# Mutations in a minibinder against ribosomal protein uL6

The target was large ribosomal subunit protein uL6: MSRIGKQPIPVPKDVKVTIEADRVIVEGKAGKLVQRYEPEYVSVQMTDGTLVVTRKGDEKEFKARHGLYRALFANMVKGVQQPYTKVLQLVGLGYRAKLQGKELVLEIGFHDPVIYKLPDNVKAEVKDQTEIILTSPDKQLVGQVAAEIRSLRKPEPYKGTGIRYKDEQIRRKEGKLAGGGAGGAKAG

The starting minibinder was: SLDELMYRAKMLLQMIEVLEEAGYENSPILQRRREEYKRLMSRVAEEFEEEEEEEEEEEEEENQ

Structure prediction before any mutation:
């Protein structure tokens, strides 16, 4: 076990896991997720409140599926308890977002607003017309949605205008602000 | 990134399942998706082999 480096997935009491022949269903307070797996490569079982994924062989194809499904199931158990969140910020004059049902309407410097339709498993909230908060129990899905929205107007390297992740550092080509004497000369 | 590979693997597996259930077992489209999945899983194998080697090195250091 330790030489392979994969640990069992602890399942809290408030998370329900159902293992079927070719899929795993994970249900918690934040939602319900279903993930198909390949039973010819791995077996899945519950042991002592933990979800265990074992590979059925030692070849590369078995190790790949073992790692994939262990990682996917771990993310599902965590996500249905505490959903994953990605926060995007619109930076730029006149840039704004609003939510209309399952659609984000983005005014991001094009002639017409850009409309992005959210998948069913992703919820969005817009704050101050400039902050988009995406939430989902599905880690891969929320990450993909955030990346797709950001790609609609990637941050411009010089001024940093565009759509960015909230904690994203925007490199500036000149490296200093207009008040650079105060900012650029500061020592720790 | 690994998260991107994992997302793509989920989507390909789902597309293959839908095609198989719809009875497209001998279609060129299903064969193409299976080939894409095989190539993707080779890349996934490389990522998890690298991760396993790093974990083994850490455990060996701890056991020393």
């Amino acid at each position: 076990m330790s030489r392979i480096g994969k640990q069992p997935i602890p399942v809290p009491k408030d998370v329900k896991v159902t293992i079927e022949a070719d899929r795993v269903i994970v249900e918690g307070k934040a939602g319900k997720l279903v993930q198909r797996y390949e039973p010819e490569y791995v077996s899945v079982q519950m042991t002592d409140g933990t979800l265990v994924v074992t590979r059925k062989g030692d070849e590369k194809e078995f190790k790949a599926r073992h790692g994939l499904y262990r990682a996917l199931f771990a993310n599902m158990v965590k996500g249905v308890q505490q959903p994953y969140t990605k926060v995007l910020q619109l930076v730029g004059l006149g840039y704004r977002a609003k939510l209309q049902g399952k659609e984000l309407v983005l005014e991001i410097g094009f002639h017409d607003p850009v409309i992005y339709k959210l998948p069913d498993n992703v919820k969005a909230e817009v704050k101050d017309q400039t902050e988009i908060i995406l939430t989902s129990p599905d880690k891969q899905l929320v990450g993909q949605v955030a990346a797709e929205i950001r790609s609609l107007r990637k941050p411009e390297p010089y001024k940093g205008t565009g759509i960015r992740y909230k904690d994203e550092q925007i490199r500036r080509k000149e490296g200093k602000l207009a008040g650079g004497g105060a900012g650029g000369a500061k020592a720790g | 990134s690994l998260d991107e590979l994992m997302y793509r693997a989920k989507m390909l597996l789902q597309m293959i399942e839908v095609l198989e259930e719809a009875g497209y077992e001998n279609s060129p489209i299903l064969q193409r998706r299976r080939e894409e999945y095989k190539r993707l899983m080779s890349r996934v194998a490389e990522e998890f082999e690298e991760e396993e080697e790093e974990e083994e090195e850490e455990e060996e250091e701890e056991n020393q």

Every gain, loss and unchanged result described here, like every structure, was computed rather than measured.

1. The first step put threonine in place of Met6, which reached from the binder's first helix to the target's Leu68, Ala71, Leu72 and Gln140. The mutant scored below the starting design, which remained the current lead. Thr6 held on to the two leucines but lost Ala71 and Gln140, and although binder Lys10 gained a hydrogen bond, some packing disappeared elsewhere. A short, partly polar side chain probably could not span this largely hydrophobic patch.

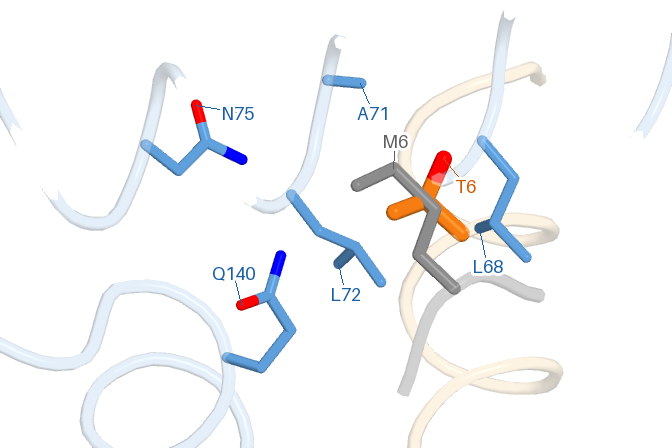
Threonine (new, orange) in place of Met6 (old, gray), with target Leu68, Ala71, Leu72 and Gln140 in blue. Here and below, any dashes link polar atoms that lie close in one sampled model; the description keeps to bonds found in a majority of the models.

2. Next came glutamate in place of the same Met6, over the patch around target Leu68 and Leu72. The predicted effect was negative. The binder could no longer be placed reliably, so there were no new contacts to inspect. Glutamate has nearly the reach of methionine, and the likely problem was the cost of burying a charge against leucines.

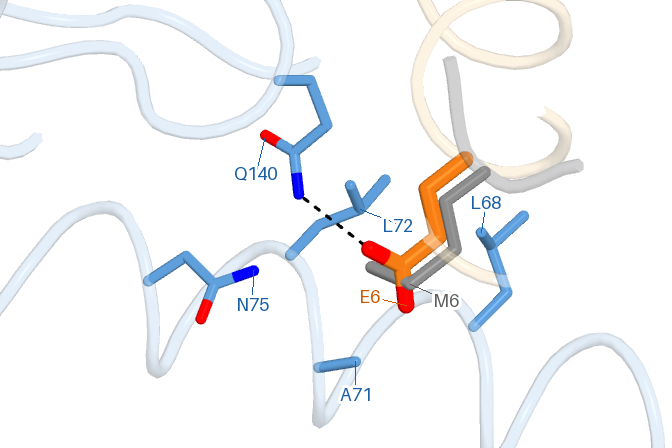
Glutamate in place of Met6, beside target Leu68, Ala71, Leu72 and Gln140.

3. This step put methionine in place of Phe48, lysine in place of Glu49 and leucine in place of Glu59. From the second helix, Phe48 had rested on target Gly67 and Leu68 and Glu49 had grazed target Lys60, while Glu59 had no lasting partner. By the model, the variant was less likely to bind. Its position on the target was uncertain. Glycine leaves a flat spot on a helix that suits an aromatic ring, so losing Phe48 may have mattered, but the mutations were not separated.

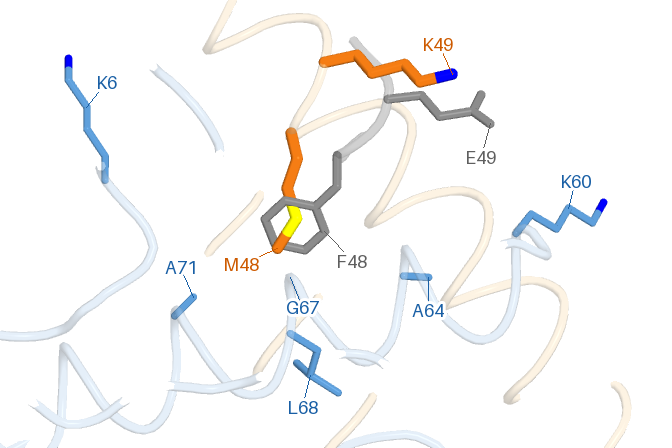
Methionine in place of Phe48 and lysine in place of Glu49, with target Lys60, Gly67 and Leu68.

4. Threonine went in place of Tyr7, glutamate in place of Lys10 and histidine in place of Glu59. Tyr7 had covered target Gln140, Leu141 and Gln144, Lys10 had leaned on target Leu72 and formed a salt bridge with Asp138, and Glu59 had been free. The combination was computed to be unfavorable, and no dependable binding geometry emerged. Shrinking the tyrosine and pointing an acid toward target Asp138 were both plausible causes.

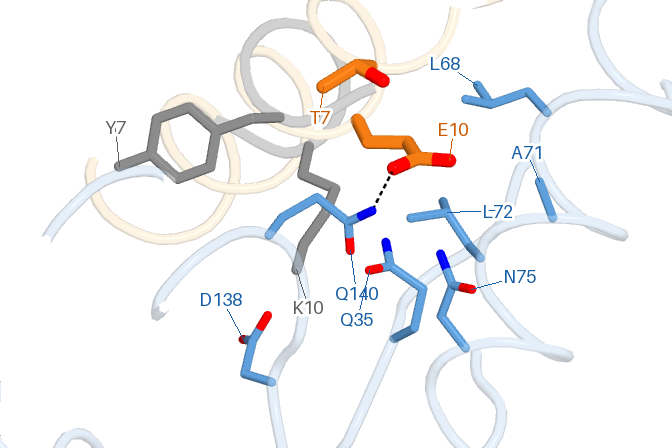
Glutamate in place of Lys10 and threonine in place of Tyr7, with target Leu72, Asp138 and Gln140.

5. Arginine was tried in place of Lys10, with glutamate in place of Gln14 and arginine in place of Glu21. Of these first-helix residues, only Lys10 had steadily engaged the target, at Leu72 and Asp138. The design scored above the starting one and became the current lead. Arg10 kept both contacts and added packing and a hydrogen bond with target Gln35. Glu14 found no regular partner, and Arg21 sat near the like charge of target Arg23. The contacts pointed to Arg10, whose broad guanidinium group can serve several polar partners at once, though it was never tested alone.

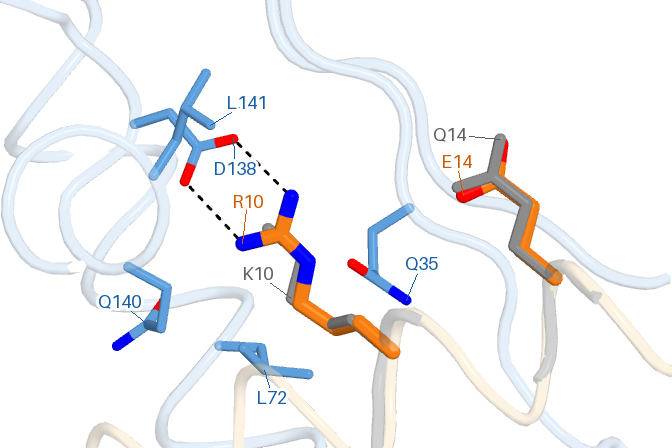
Arginine in place of Lys10 and glutamate in place of Gln14, with target Gln35, Leu72 and Asp138.

6. Here the binder received threonine in place of Asp3, aspartate in place of Glu17 and arginine in place of Glu55. Asp3 had hydrogen-bonded to target Gln140, and Glu55, in the acidic loop after the second helix, had paired with target Lys6. Glu17 had bridged to target Arg23 and Arg36 while lying close to the target's acidic Asp22. Together the mutations had a negative predicted effect. Thr3 only brushed Gln140, Asp17 retained just Arg36, and Arg55 traded its salt bridge for a faint contact with target Gln7. The loss may have been spread over several weakened polar interactions.

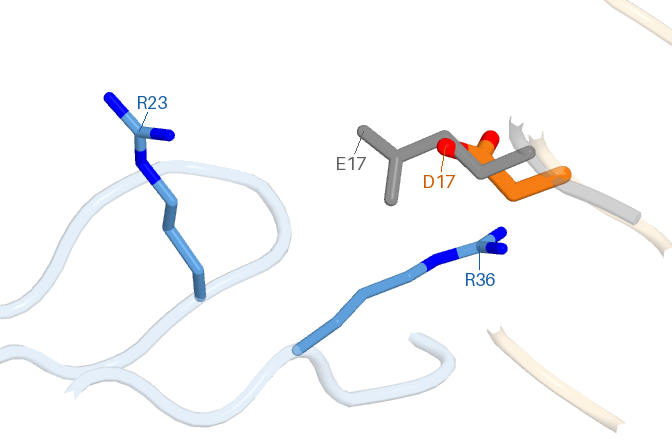
Aspartate in place of Glu17, with target Arg23 and Arg36.

7. The next mutations were phenylalanine in place of Leu13, aspartate in place of Glu20 and glutamine in place of Glu55. Leu13 had lain against target Arg36 and Glu38, Glu20 had skimmed that same arginine, and Glu55 had bridged to target Lys6. The variant scored about level with the current lead and was not kept. Phe13 met the same residues as leucine, but the binder shifted, Arg10 lost its hydrogen bond to target Gln35, and the Lys6 bridge disappeared. There seemed to be room for a ring at position 13, with no evident reward.

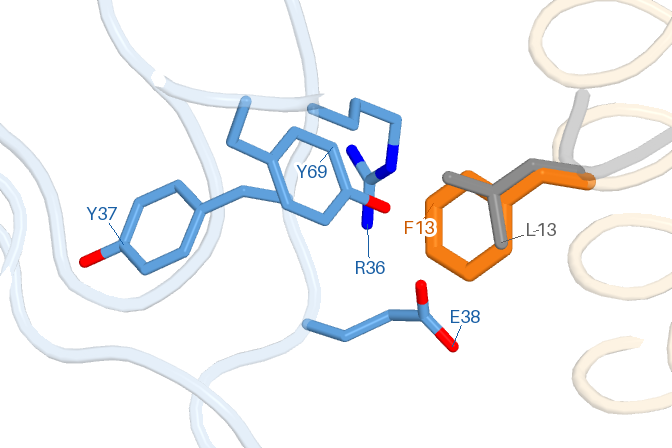
Phenylalanine in place of Leu13, with target Arg36, Glu38 and Tyr69.

8. Lysine went in place of Ala9, and aspartate in place of both Glu49 and Glu58. Ala9 had sat against target Leu68, Glu49 had formed a salt bridge with target Lys60, and Glu58 had made no consistent contact. This design scored far below the current lead, and the model could not settle on a complex. A long, charged side chain where a methyl group had faced leucine was the likeliest culprit, although shortening Glu49 could have contributed.

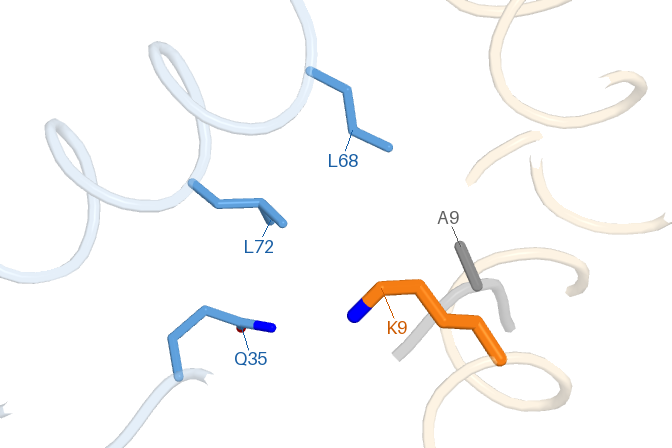
Lysine in place of Ala9, with target Gln35, Leu68 and Leu72.

9. This step put leucine in place of Met6, tryptophan in place of Met41 and aspartate in place of Glu55. Met6 had covered the patch around target Leu68 and Leu72, Met41 had nestled against target Ala64, Arg65 and Leu68, and Glu55 had paired with target Lys6. The predicted effect was strongly negative, with no trustworthy placement of the binder. Flexible methionines may have fitted around Leu68 in a way that branched leucine and bulky tryptophan could not, but the blame could not be divided.

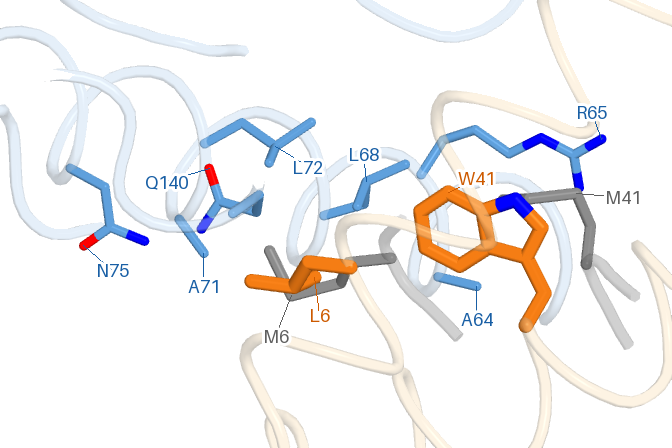
Leucine in place of Met6 and tryptophan in place of Met41, with target Ala64, Arg65, Leu68 and Leu72.

10. A single mutation put glutamine in place of Glu52, a loop residue in glancing contact with target Lys6. It was computed to be neutral, and the current lead stood. Gln52 settled against target Lys63, and binder Arg21 no longer lay near target Arg23. These peripheral changes apparently counted for little.

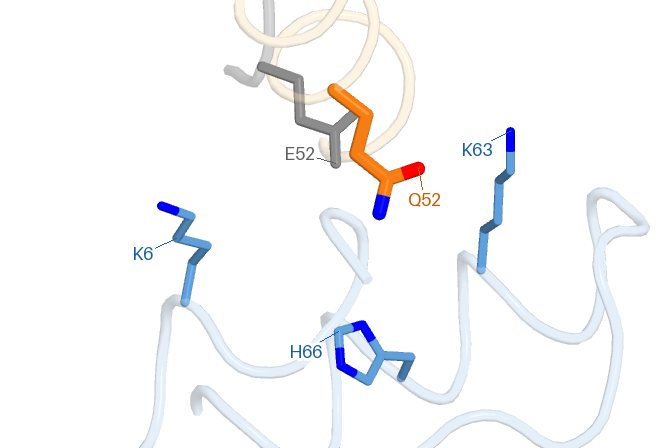
Glutamine in place of Glu52, with target Lys6, Lys63 and His66.

11. Glutamine was then tried in place of the neighboring Glu51, which had no persistent contact with the target. By the model, binding was about as likely as before, and the mutation was dropped. The binder moved on the target, but Gln51 also went unpartnered, suggesting that this charge mattered little.

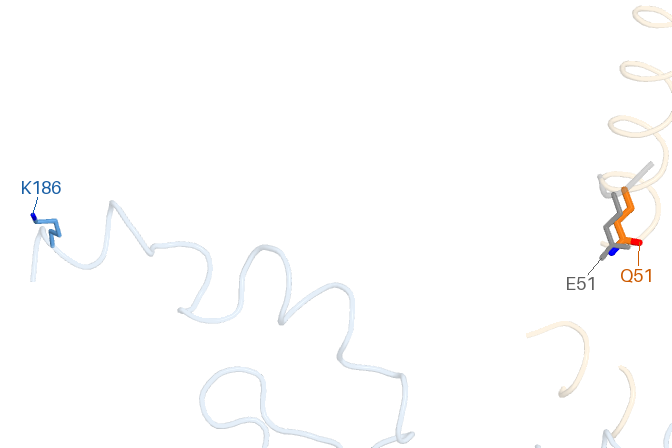
Glutamine in place of Glu51, with target Lys186.

12. Isoleucine went in place of Glu17, which had formed salt bridges with target Arg23 and Arg36, packed against the latter and lain near target Asp22. The predicted effect was positive, making this the current lead. Ile17 still lay against Arg36, and in a shifted arrangement binder Glu14 took over the salt bridge to it, while Leu13 lost its contact there. Binder Arg21 left target Arg23 and paired with Asp22. The mutation alone produced the gain, probably by laying a nonpolar group along the arginine's hydrocarbon stem while its neighbors found better charge partners.

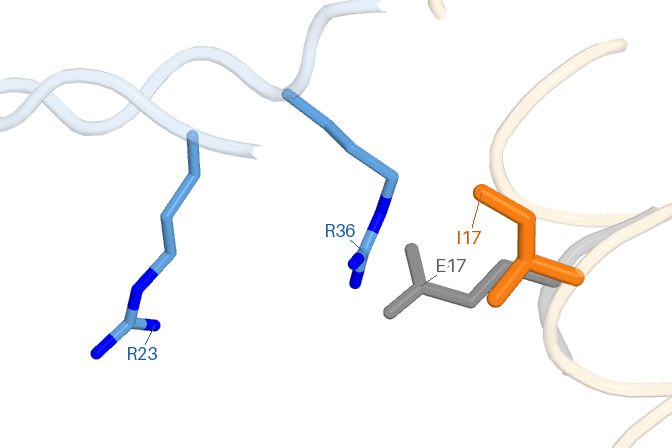
Isoleucine in place of Glu17, with target Arg23 and Arg36.

13. The binder next received glycine in place of Ala45, aspartate in place of Glu55 and tyrosine in place of Glu56. Ala45 had touched target Lys60, Glu55 had rested on target Lys6, and Glu56 had lacked a stable contact. The set was computed to be favorable and was carried forward as the current lead. Gly45 only grazed target Ala64, and neither new loop residue held on to the target. Binder Arg21 also lost its bridge to target Asp22, and Glu52 its packing against target Lys63. The contacts did not explain this gain.

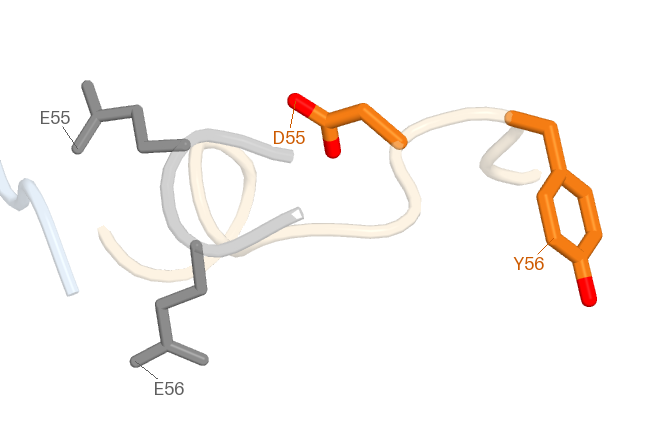
Aspartate in place of Glu55 and tyrosine in place of Glu56, with the old binder overlaid on the new pose and no target residue near enough to draw.

14. Isoleucine was tried in place of Met41, with methionine in place of Glu51 and arginine in place of Glu52. Met41 had contacted target Ala64, Arg65 and Leu68, Glu51 had been free, and Glu52 had just reached target Lys63. The predicted effect was roughly neutral, so the current lead was retained. Ile41 kept only Arg65, Met51 brushed target Ile4, and Arg52 had no fixed partner. Position 41 seemed to tolerate a hydrophobic residue of similar size, unless the loop mutations masked a cost.

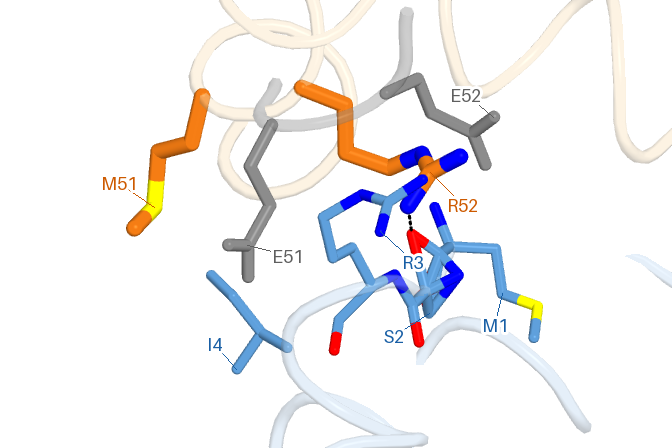
Arginine in place of Glu52 and methionine in place of Glu51, with the old binder overlaid on the new pose beside target Met1, Ser2, Arg3 and Ile4.

15. This step put leucine in place of Met6, tyrosine in place of Arg10 and asparagine in place of Leu13. Met6 had occupied the patch around target Leu68, Arg10 had engaged target Gln35, Leu72 and Asp138, and Leu13 had lain on target Arg36 and Glu38. The model made this variant far less likely to bind and gave it no convincing position. Tyrosine could not replace the salt bridge and asparagine offered less nonpolar surface, so several neighboring anchors were probably disturbed at once.

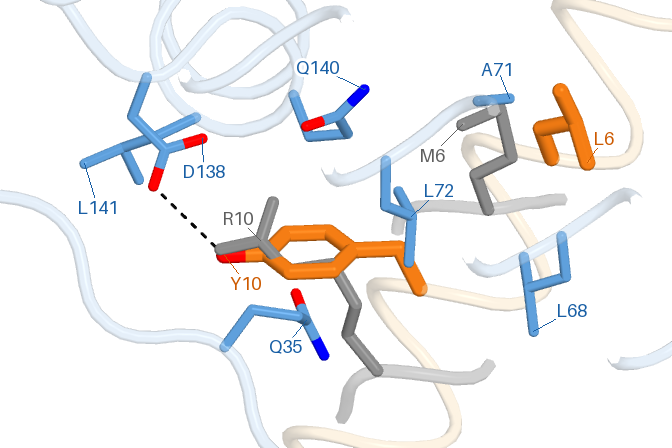
Leucine in place of Met6 and tyrosine in place of Arg10, with target Gln35, Leu68, Leu72 and Asp138.

The best design came from step 13 and carried the mutations of steps 5, 12 and 13: SLDELMYRARMLLEMIIVLERAGYENSPILQRRREEYKRLMSRVGEEFEEEEEEDYEEEEEENQ

It scored far above the starting design, and its interface was predicted with confidence.

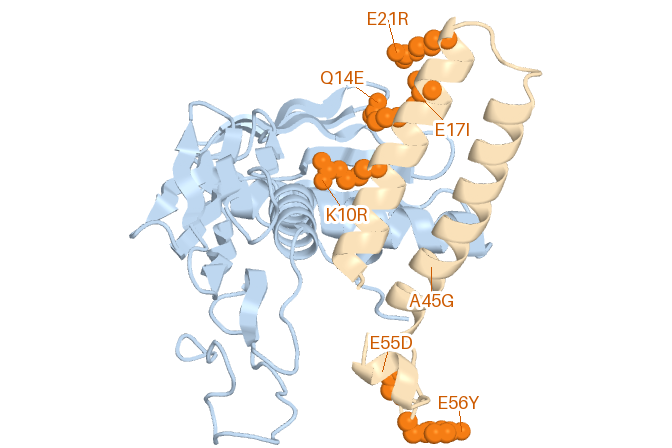
The whole final complex, with the target in pale blue, the binder in pale orange and the side chains that differ from the start as orange spheres.

The predictions favored a hydrophobic center over target Leu68, Ala71 and Leu72. On the binder, that meant methionine at position 6, a medium-sized nonpolar residue at 41 and, judging from combined mutations, a small residue at 9 and an aromatic ring at 48. Around this center, binder Tyr7 covered target Gln140, Leu141 and Gln144, Asp3 paired with target Lys139 and Gln140, and the binder's untested Tyr37 hydrogen-bonded to target Glu38.

They also favored a long positive side chain at position 10, where arginine reached both Gln35 and Asp138 of the target. Target Arg36 was best served by nonpolar residues at 13 and 17 with an acid at 14. Removing a single loop charge at 51 or 52 made little predicted difference. The clearest thing to avoid was a short polar or acidic residue at 6. Leucine at 6, lysine at 9, loss of the positive charge at 10, asparagine at 13 and tryptophan at 41 also looked risky, though each was seen only alongside other mutations.